# Swapping side chains on a nanobody against an integrase DNA-binding domain

The starting design is a 119-residue nanobody with no well-defined way of sitting on its target, an integrase DNA-binding domain-containing protein from Gammaproteobacteria. All structures and changes in binding here come from computation, not experiment.

Target: MPLTDTAIRNAKPADKARKQFDGGGLYLEVAPSGGKWWRLKYRYGGKEKRLSLGVYPDVPLKDARERRDEARKLLANDIDPSEHRQAQKAAKEDRVANSFEAGAKVTSLHENRSA

Starting nanobody: QVQLVESGGGLVQAGGSLRLSCAASGSISSINVMGWYRQAPGKQRELVATIISSGSTNYADSVKGRFTISRDNAKNTVYLQMNSLKPEDTAVYYCRHIELPRGGLLDYWGQGTQVTVSS

Predicted starting complex, target first:
């Protein structure tokens, strides 16, 4: 049975973490502390895996479902959503590093010419 | 738009080796997935191997330990080193390039290259 906004708001913590499933592998994990985390349960390469999709209410139900659907599209195309996220993070870090190094080289060459 | 050109296919005896190449050209995103799929006569196209732009790989069980996928991001080229070839590996091998823009998926396929493994 898919989740509703009311069910999410009214979800209460218990002694152990609780899972409430929306469908397609998406669930809300309610921590004993009361935190509410979106997770995707999926299989890849014969292994069961999970992916964090954000924290309620910063990520509302609609956005969590969109993130689930995007991850499931990757899976349908033989791509691990977790590995894809790591590739995005690595590419962002490389772009920042290259811009910093390129900027330093240009500044150094300019200073040398002025000198 | 991305264009893919495969090369390296051919006829080889069982136990032999081949190296396939696929060069991607056009407007290429730095975040992409490239891979190899194959289709034998009368069968559905199946995954052989994928490699993400970060270098992470995935292989079909039937080729693990015999095939190695690699990529050269500077040349936008993916390679498939195929060792210990078996007649069962006979197929048309297709290069695939996937980009994942926000909210979408761009999916490109090469023309295919024939690999024939004789017994």

Numbering runs sequentially along each chain, without an antibody scheme. Every swap is in the nanobody, and each mutant is built on and compared with the current lead, the best design so far.

## I98W

What does a bulky tryptophan do in CDR3?

Prediction: The mutant binds more weakly than the starting design. Neither has a reliable pose, so contacts cannot say why. Ile98 stays.

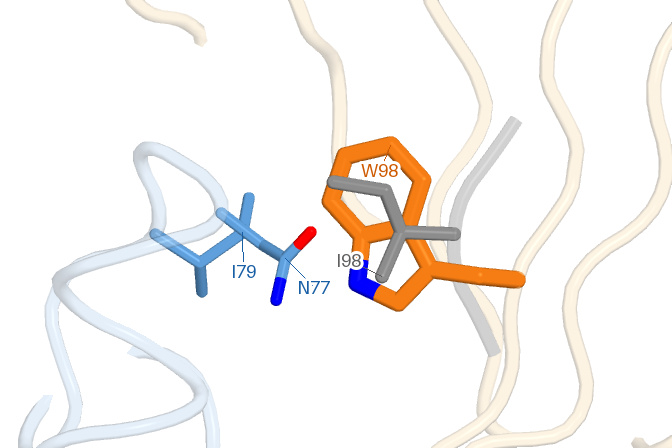
I98W near target Asn77 and Ile79, with the old side chain gray, the new one orange and target residues blue. Here and below, any dashes link polar atoms that lie close in one sampled model; the discussion ignores those that don't recur across predictions.

## I52G

What if this CDR2 side chain is removed?

Prediction: Computed binding is about the same. The pose remains uncertain with either residue, and the starting design is still the current lead.

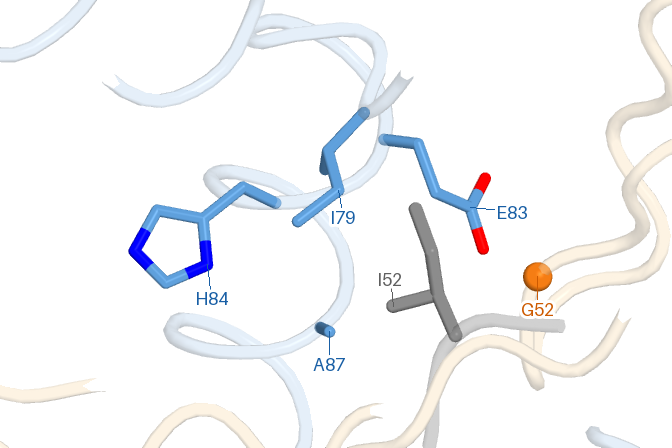
I52G near target Ile79, Glu83, His84 and Ala87.

## I52D + L100M

How about an acid in CDR2 and a methionine in CDR3?

Prediction: Affinity is lower. There is still no dependable pose to interpret, and both swaps are dropped.

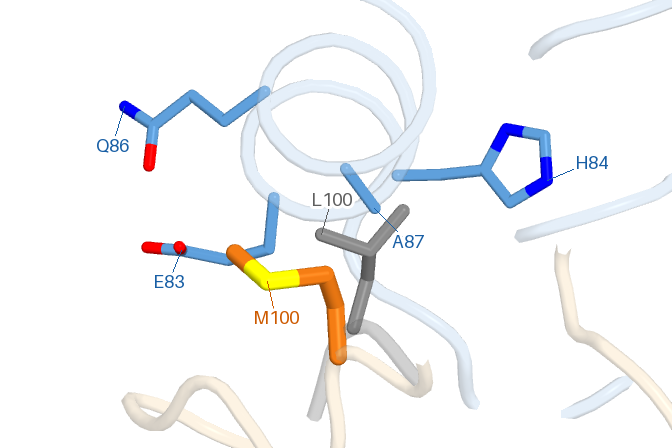
L100M near target Glu83, His84, Gln86 and Ala87, with the binders overlaid.

## I31Y + S53N

What do tyrosine in CDR1 and asparagine in CDR2 bring?

Prediction: This mutant binds more tightly and becomes the current lead. A defined pose appears, with Tyr31 resting against target His84 and Ala87. Alanine's small side chain plausibly lets a ring lie close to this helix. Asn53 makes no lasting contact, though the swaps are not tested separately.

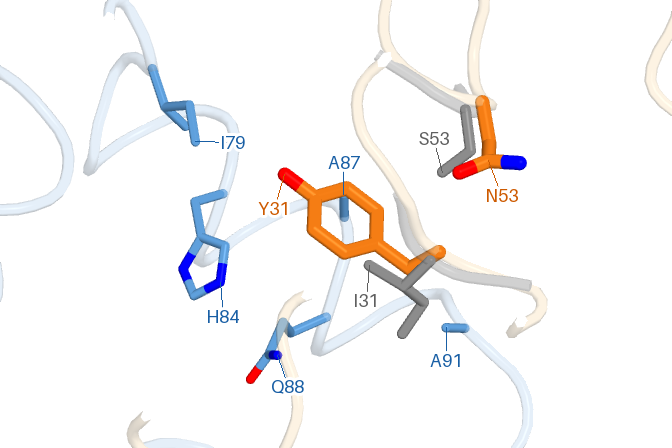
I31Y + S53N near target His84, Ala87 and Gln88, with the binders overlaid.

## I52Y

How does tyrosine compare with isoleucine in CDR2?

Prediction: Computed binding goes up, and Tyr52 is carried forward. Ile52 simply leans on target Glu83. Tyrosine keeps that contact and adds hydrogen bonds to target Tyr44 and the backbone of Asp80. Its reach and polar tip seem suited to this spot between strand, loop and helix.

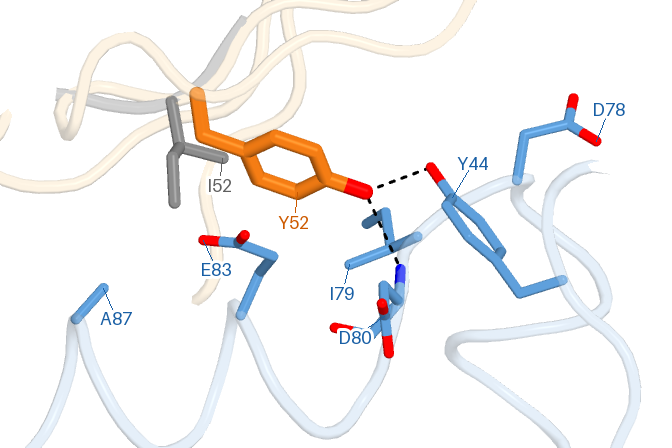
I52Y among target Tyr44, Asp80 and Glu83.

## L100F

What happens when this CDR3 leucine becomes aromatic?

Prediction: Affinity is higher, making this the current lead. Leu100 touches target Ile79 and His84, while Phe100 also reaches Leu74, probably covering more nonpolar surface. Binder Tyr31 adds packing with target Gln88, and Tyr52 with Ile79 and Ala87, although Tyr52 loses its hydrogen bond to Tyr44.

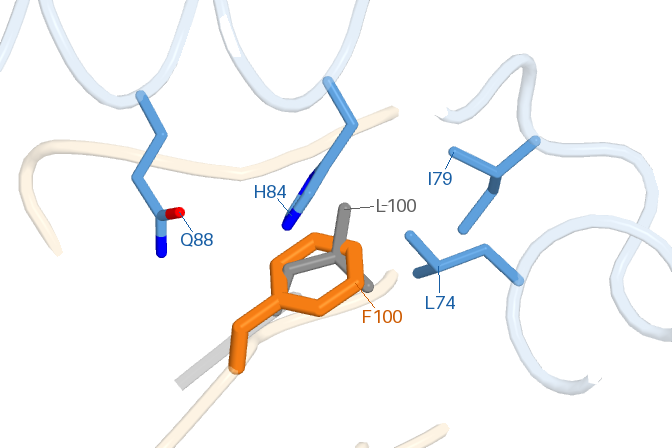
L100F beside target Leu74, Ile79 and His84.

## V33Q + L105F

What about glutamine in CDR1 with another phenylalanine in CDR3?

Prediction: The pair ranks higher, and both swaps are kept. Val33 has no steady partner, but the longer, polar Gln33 hydrogen-bonds to the backbone of target Asp78. Where Leu105 meets only target Asn77, Phe105 also covers Leu74, Ile79, Thr107 and Leu109, and forms a backbone hydrogen bond with Thr107.

The pose shifts too. Binder Tyr31 trades target His84 and Gln88 for Glu83 and Gln86, and the backbone of binder Ser30 bonds to Asp94. Either swap, or both, could be responsible.

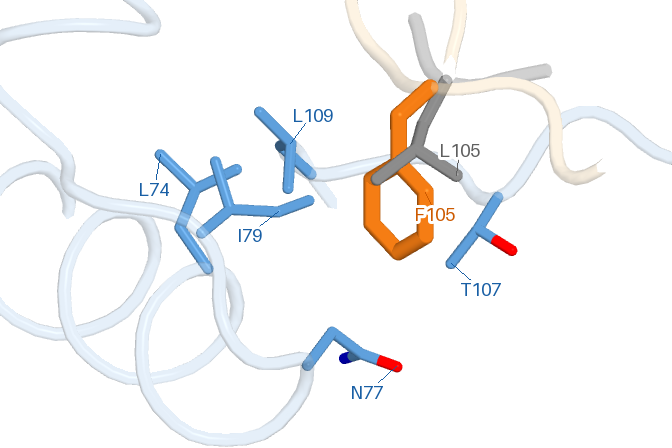
L105F near target Leu74, Asn77, Ile79, Thr107 and Leu109, with the binders overlaid.

## N58M + G103R + L106P

How does methionine in CDR2 fare alongside arginine and proline in CDR3?

Prediction: The mutant binds more tightly and takes over as the current lead. Met58 lies against target Tyr44 and Gly45 as Asn58 did, minus the hydrogen bond to the Gly45 backbone. Gly103's backbone bond to target Leu109 disappears, as does Leu106's packing on target Ala104, Lys105 and Val106. Neither replacement has a steady partner.

These local losses do not explain the gain, but the accompanying shift in pose might. Binder Tyr31 leaves target Glu83 and Gln86 to settle on Ala90 and Ala91, bonding to the Ala90 backbone, while Ser30 releases Asp94.

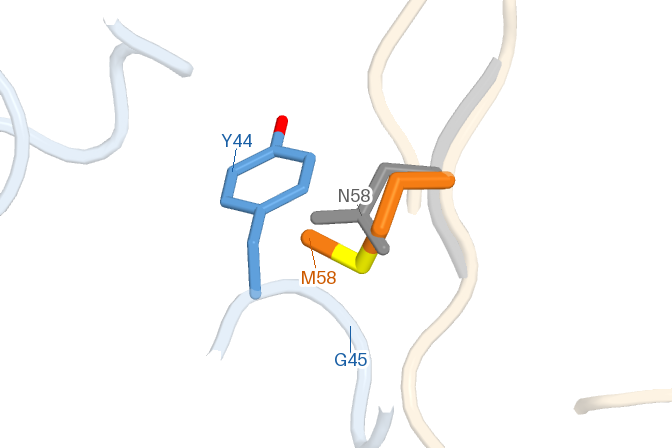
N58M beside target Tyr44 and Gly45, with the binders overlaid.

## S56V + I98L + F105Y

What follows from valine in CDR2 and two conservative swaps in CDR3?

Prediction: Computed binding goes down sharply, and the current lead stands. The mutant has no reliable pose. Valine cannot make Ser56's hydrogen bond to target Glu83, and leucine reshapes the side chain that meets Ile79. Tyrosine adds a hydroxyl where Phe105 lies against target Lys73, Leu74, Asn77 and Ile79. Any of these could contribute.

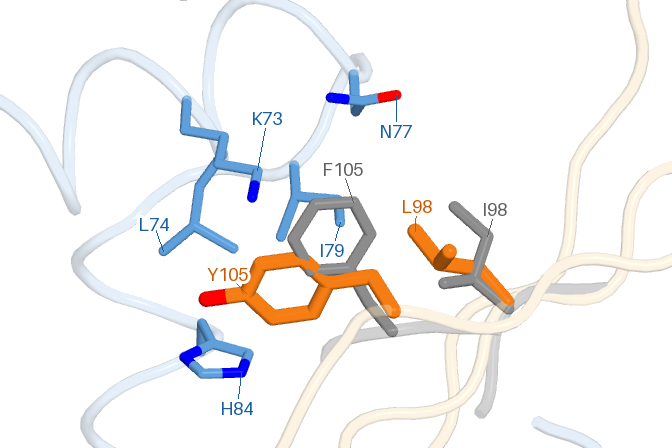
F105Y and I98L near target Leu74, Asn77 and Ile79, overlaid on the earlier pose.

## S27T

Does an extra methyl group in CDR1 matter?

Prediction: Affinity is essentially unchanged. That fits a position where neither serine nor threonine holds on to the target. Ser27 stays.

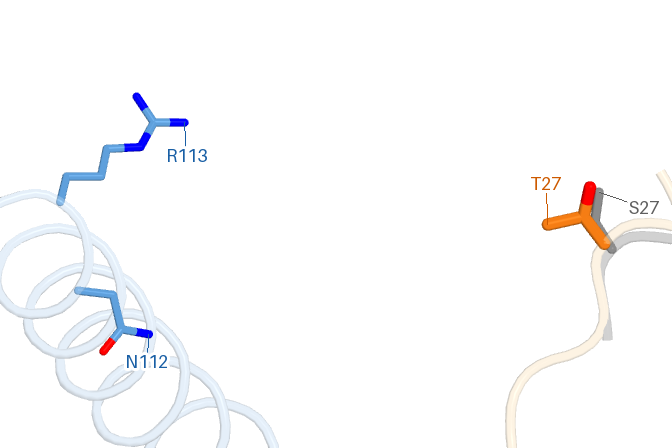
S27T near target Asn112 and Arg113.

## Y52N + S54G

What do two smaller residues do in CDR2?

Prediction: Binding is much weaker, so neither is adopted. In the current lead, Tyr52 packs against target Tyr44, Asp80 and Glu83 and hydrogen-bonds to Tyr44 and the Asp80 backbone. Asn52 manages only a bond to Glu83, while Gly54 forfeits serine's bond to that residue. Farther off, binder Arg96 loses its salt bridge with target Asp78, and Tyr31 its bond to Ala90.

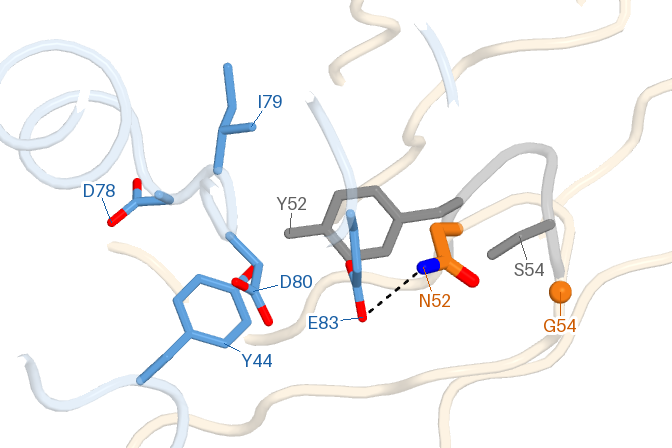
Y52N + S54G near target Tyr44, Asp80 and Glu83.

## P106T

What if threonine replaces this CDR3 proline?

Prediction: The mutant ranks lower, and Pro106 remains. Neither residue engages the target steadily. Yet binder Arg96, Tyr31 and Arg102 lose contacts with target Asp78, Ala90 and Arg95, respectively, while the Gly104 backbone gains a bond to His84. Proline's rigidity may help position the loop.

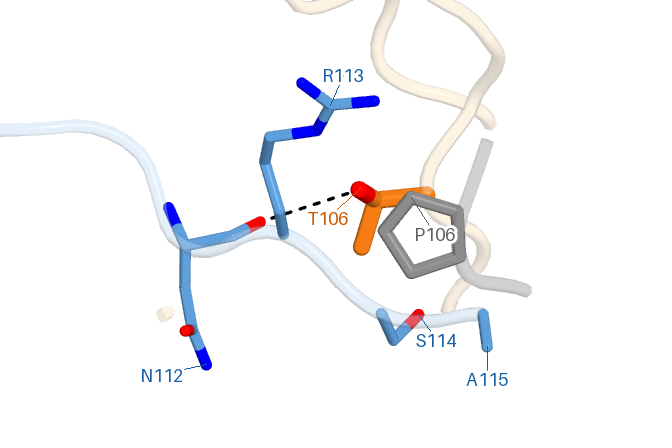
P106T near target Asn112, Arg113, Ser114 and Ala115.

## Y52I + F100S

How does the design respond to isoleucine in CDR2 and serine in CDR3?

Prediction: Affinity is far lower, and both swaps are discarded. No dependable pose survives. Isoleucine cannot supply Tyr52's hydrogen bonds, and serine is probably too small and polar to replace Phe100 against target Ile79, His84 and Ala87. This agrees with the earlier gains from each ring.

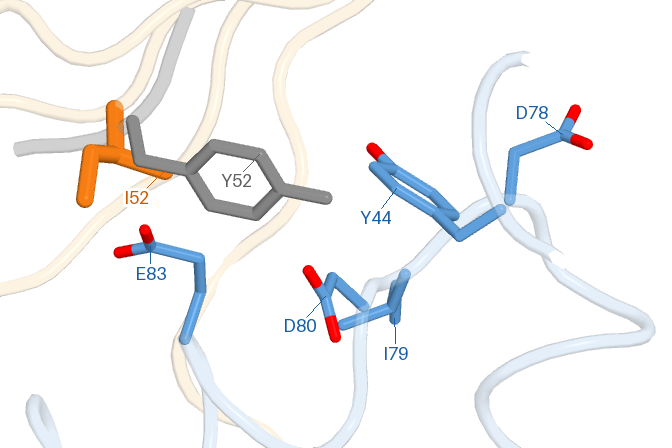
Y52I near target Tyr44, Asp80 and Glu83, overlaid on the earlier pose.

## S54Q + R102K

What about a longer polar residue in CDR2 and a different positive one in CDR3?

Prediction: Computed binding drops steeply, leaving the current lead in place. Gln54 touches target Ala90 instead of bonding to Glu83 as serine does. Arg102 packs against target Arg95 despite their like charges, whereas Lys102 finds no steady partner. The pose moves, and binder Tyr31 loses its hold on Ala90 and Asp94. Any relief from charge repulsion appears to be outweighed.

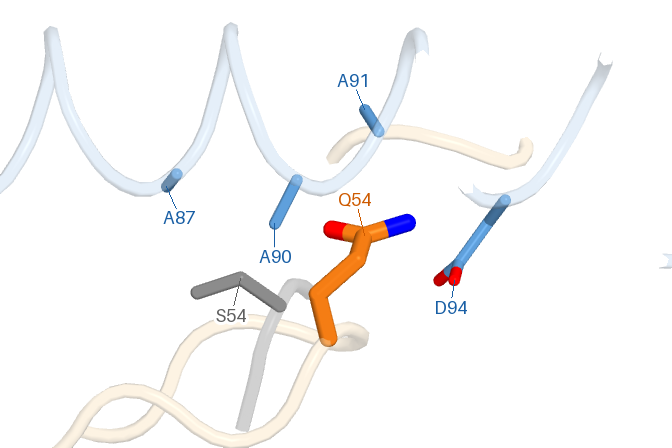
S54Q near target Ala87, Ala90, Ala91 and Asp94, with the binders overlaid.

## S29N + Y52S + I98T

What does one small polar swap in each CDR do?

Prediction: This mutant ranks far lower and is set aside. Position 29 has no steady contact either way, and Thr98 still meets target Ile79. Ser52, however, replaces tyrosine's whole network with a bond to Glu83, making it a likely but unproven cause. As the pose shifts, binder Gln33 loses its packing on target Ile79, and Arg102 on Arg95.

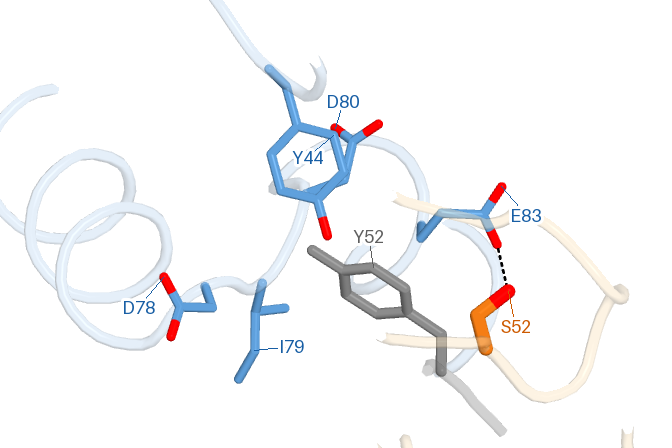
Y52S near target Tyr44, Asp80 and Glu83.

## Y52S + S56E + P101V

How do serine and glutamate in CDR2 combine with valine in CDR3?

Prediction: The mutant binds far more weakly, and the current lead is retained. Ser52 again bonds only to target Glu83. Glu56 packs against Tyr44 and forms a salt bridge with Lys49, but it replaces serine's bond to Glu83 with a negative charge crowded against Asp80 and Glu83. Val101 touches target Ala91 without Pro101's backbone bond to Gln88. The pose also shifts, and the individual effects cannot be separated.

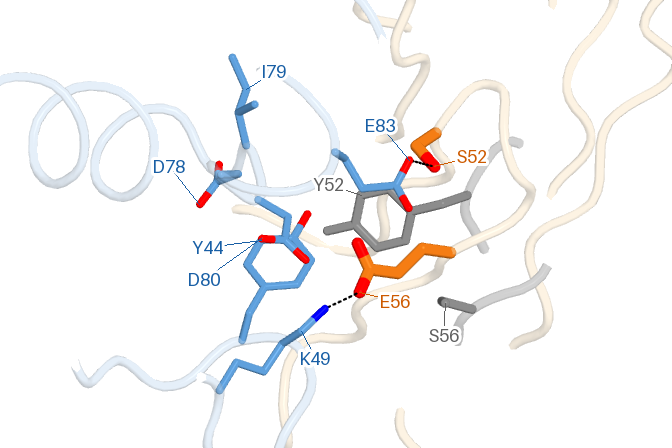
Y52S and S56E near target Tyr44, Lys49, Asp80 and Glu83.

## The final design

The best design overall carries I31Y + V33Q + I52Y + S53N + N58M + L100F + G103R + L105F + L106P. It is predicted to bind far more tightly than the start, with a confidently modelled interface.

Final nanobody: QVQLVESGGGLVQAGGSLRLSCAASGSISSYNQMGWYRQAPGKQRELVATIYNSGSTMYADSVKGRFTISRDNAKNTVYLQMNSLKPEDTAVYYCRHIEFPRRGFPDYWGQGTQVTVSS

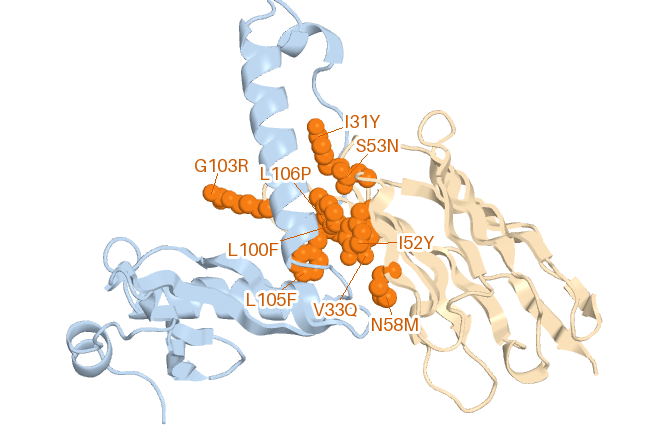
The final complex, with the target pale blue, the binder pale orange and side chains that differ from the start as orange spheres.

## What this target wants from a binder

The predictions favor aromatic rings at four binder positions. Tyr52 bridges target Tyr44, Asp80 and Glu83, while Phe100 covers Ile79, His84 and Ala87. These two have the clearest support, each from a single swap. Tyr31, lying along Ala87, Ala90 and Ala91, and Phe105, beside Leu74 and Ile79, arrived with other changes.

Around the rings, the modelled interface pairs the target's acids with polar or positive partners. Target Asp78 meets binder Arg96, framework Tyr37 and, through its backbone, Gln33. Target Glu83 takes hydrogen bonds from the short Ser54 and Ser56. Nonpolar Leu47, Met58 and Ile98 add packing, and Pro106 seems to help indirectly.

The predictions argue against replacing Pro106 with threonine and, from combined swaps only, against shrinking the rings at 52 and 100, giving up the serines at 54 and 56, or placing an acid beside target Asp80 and Glu83.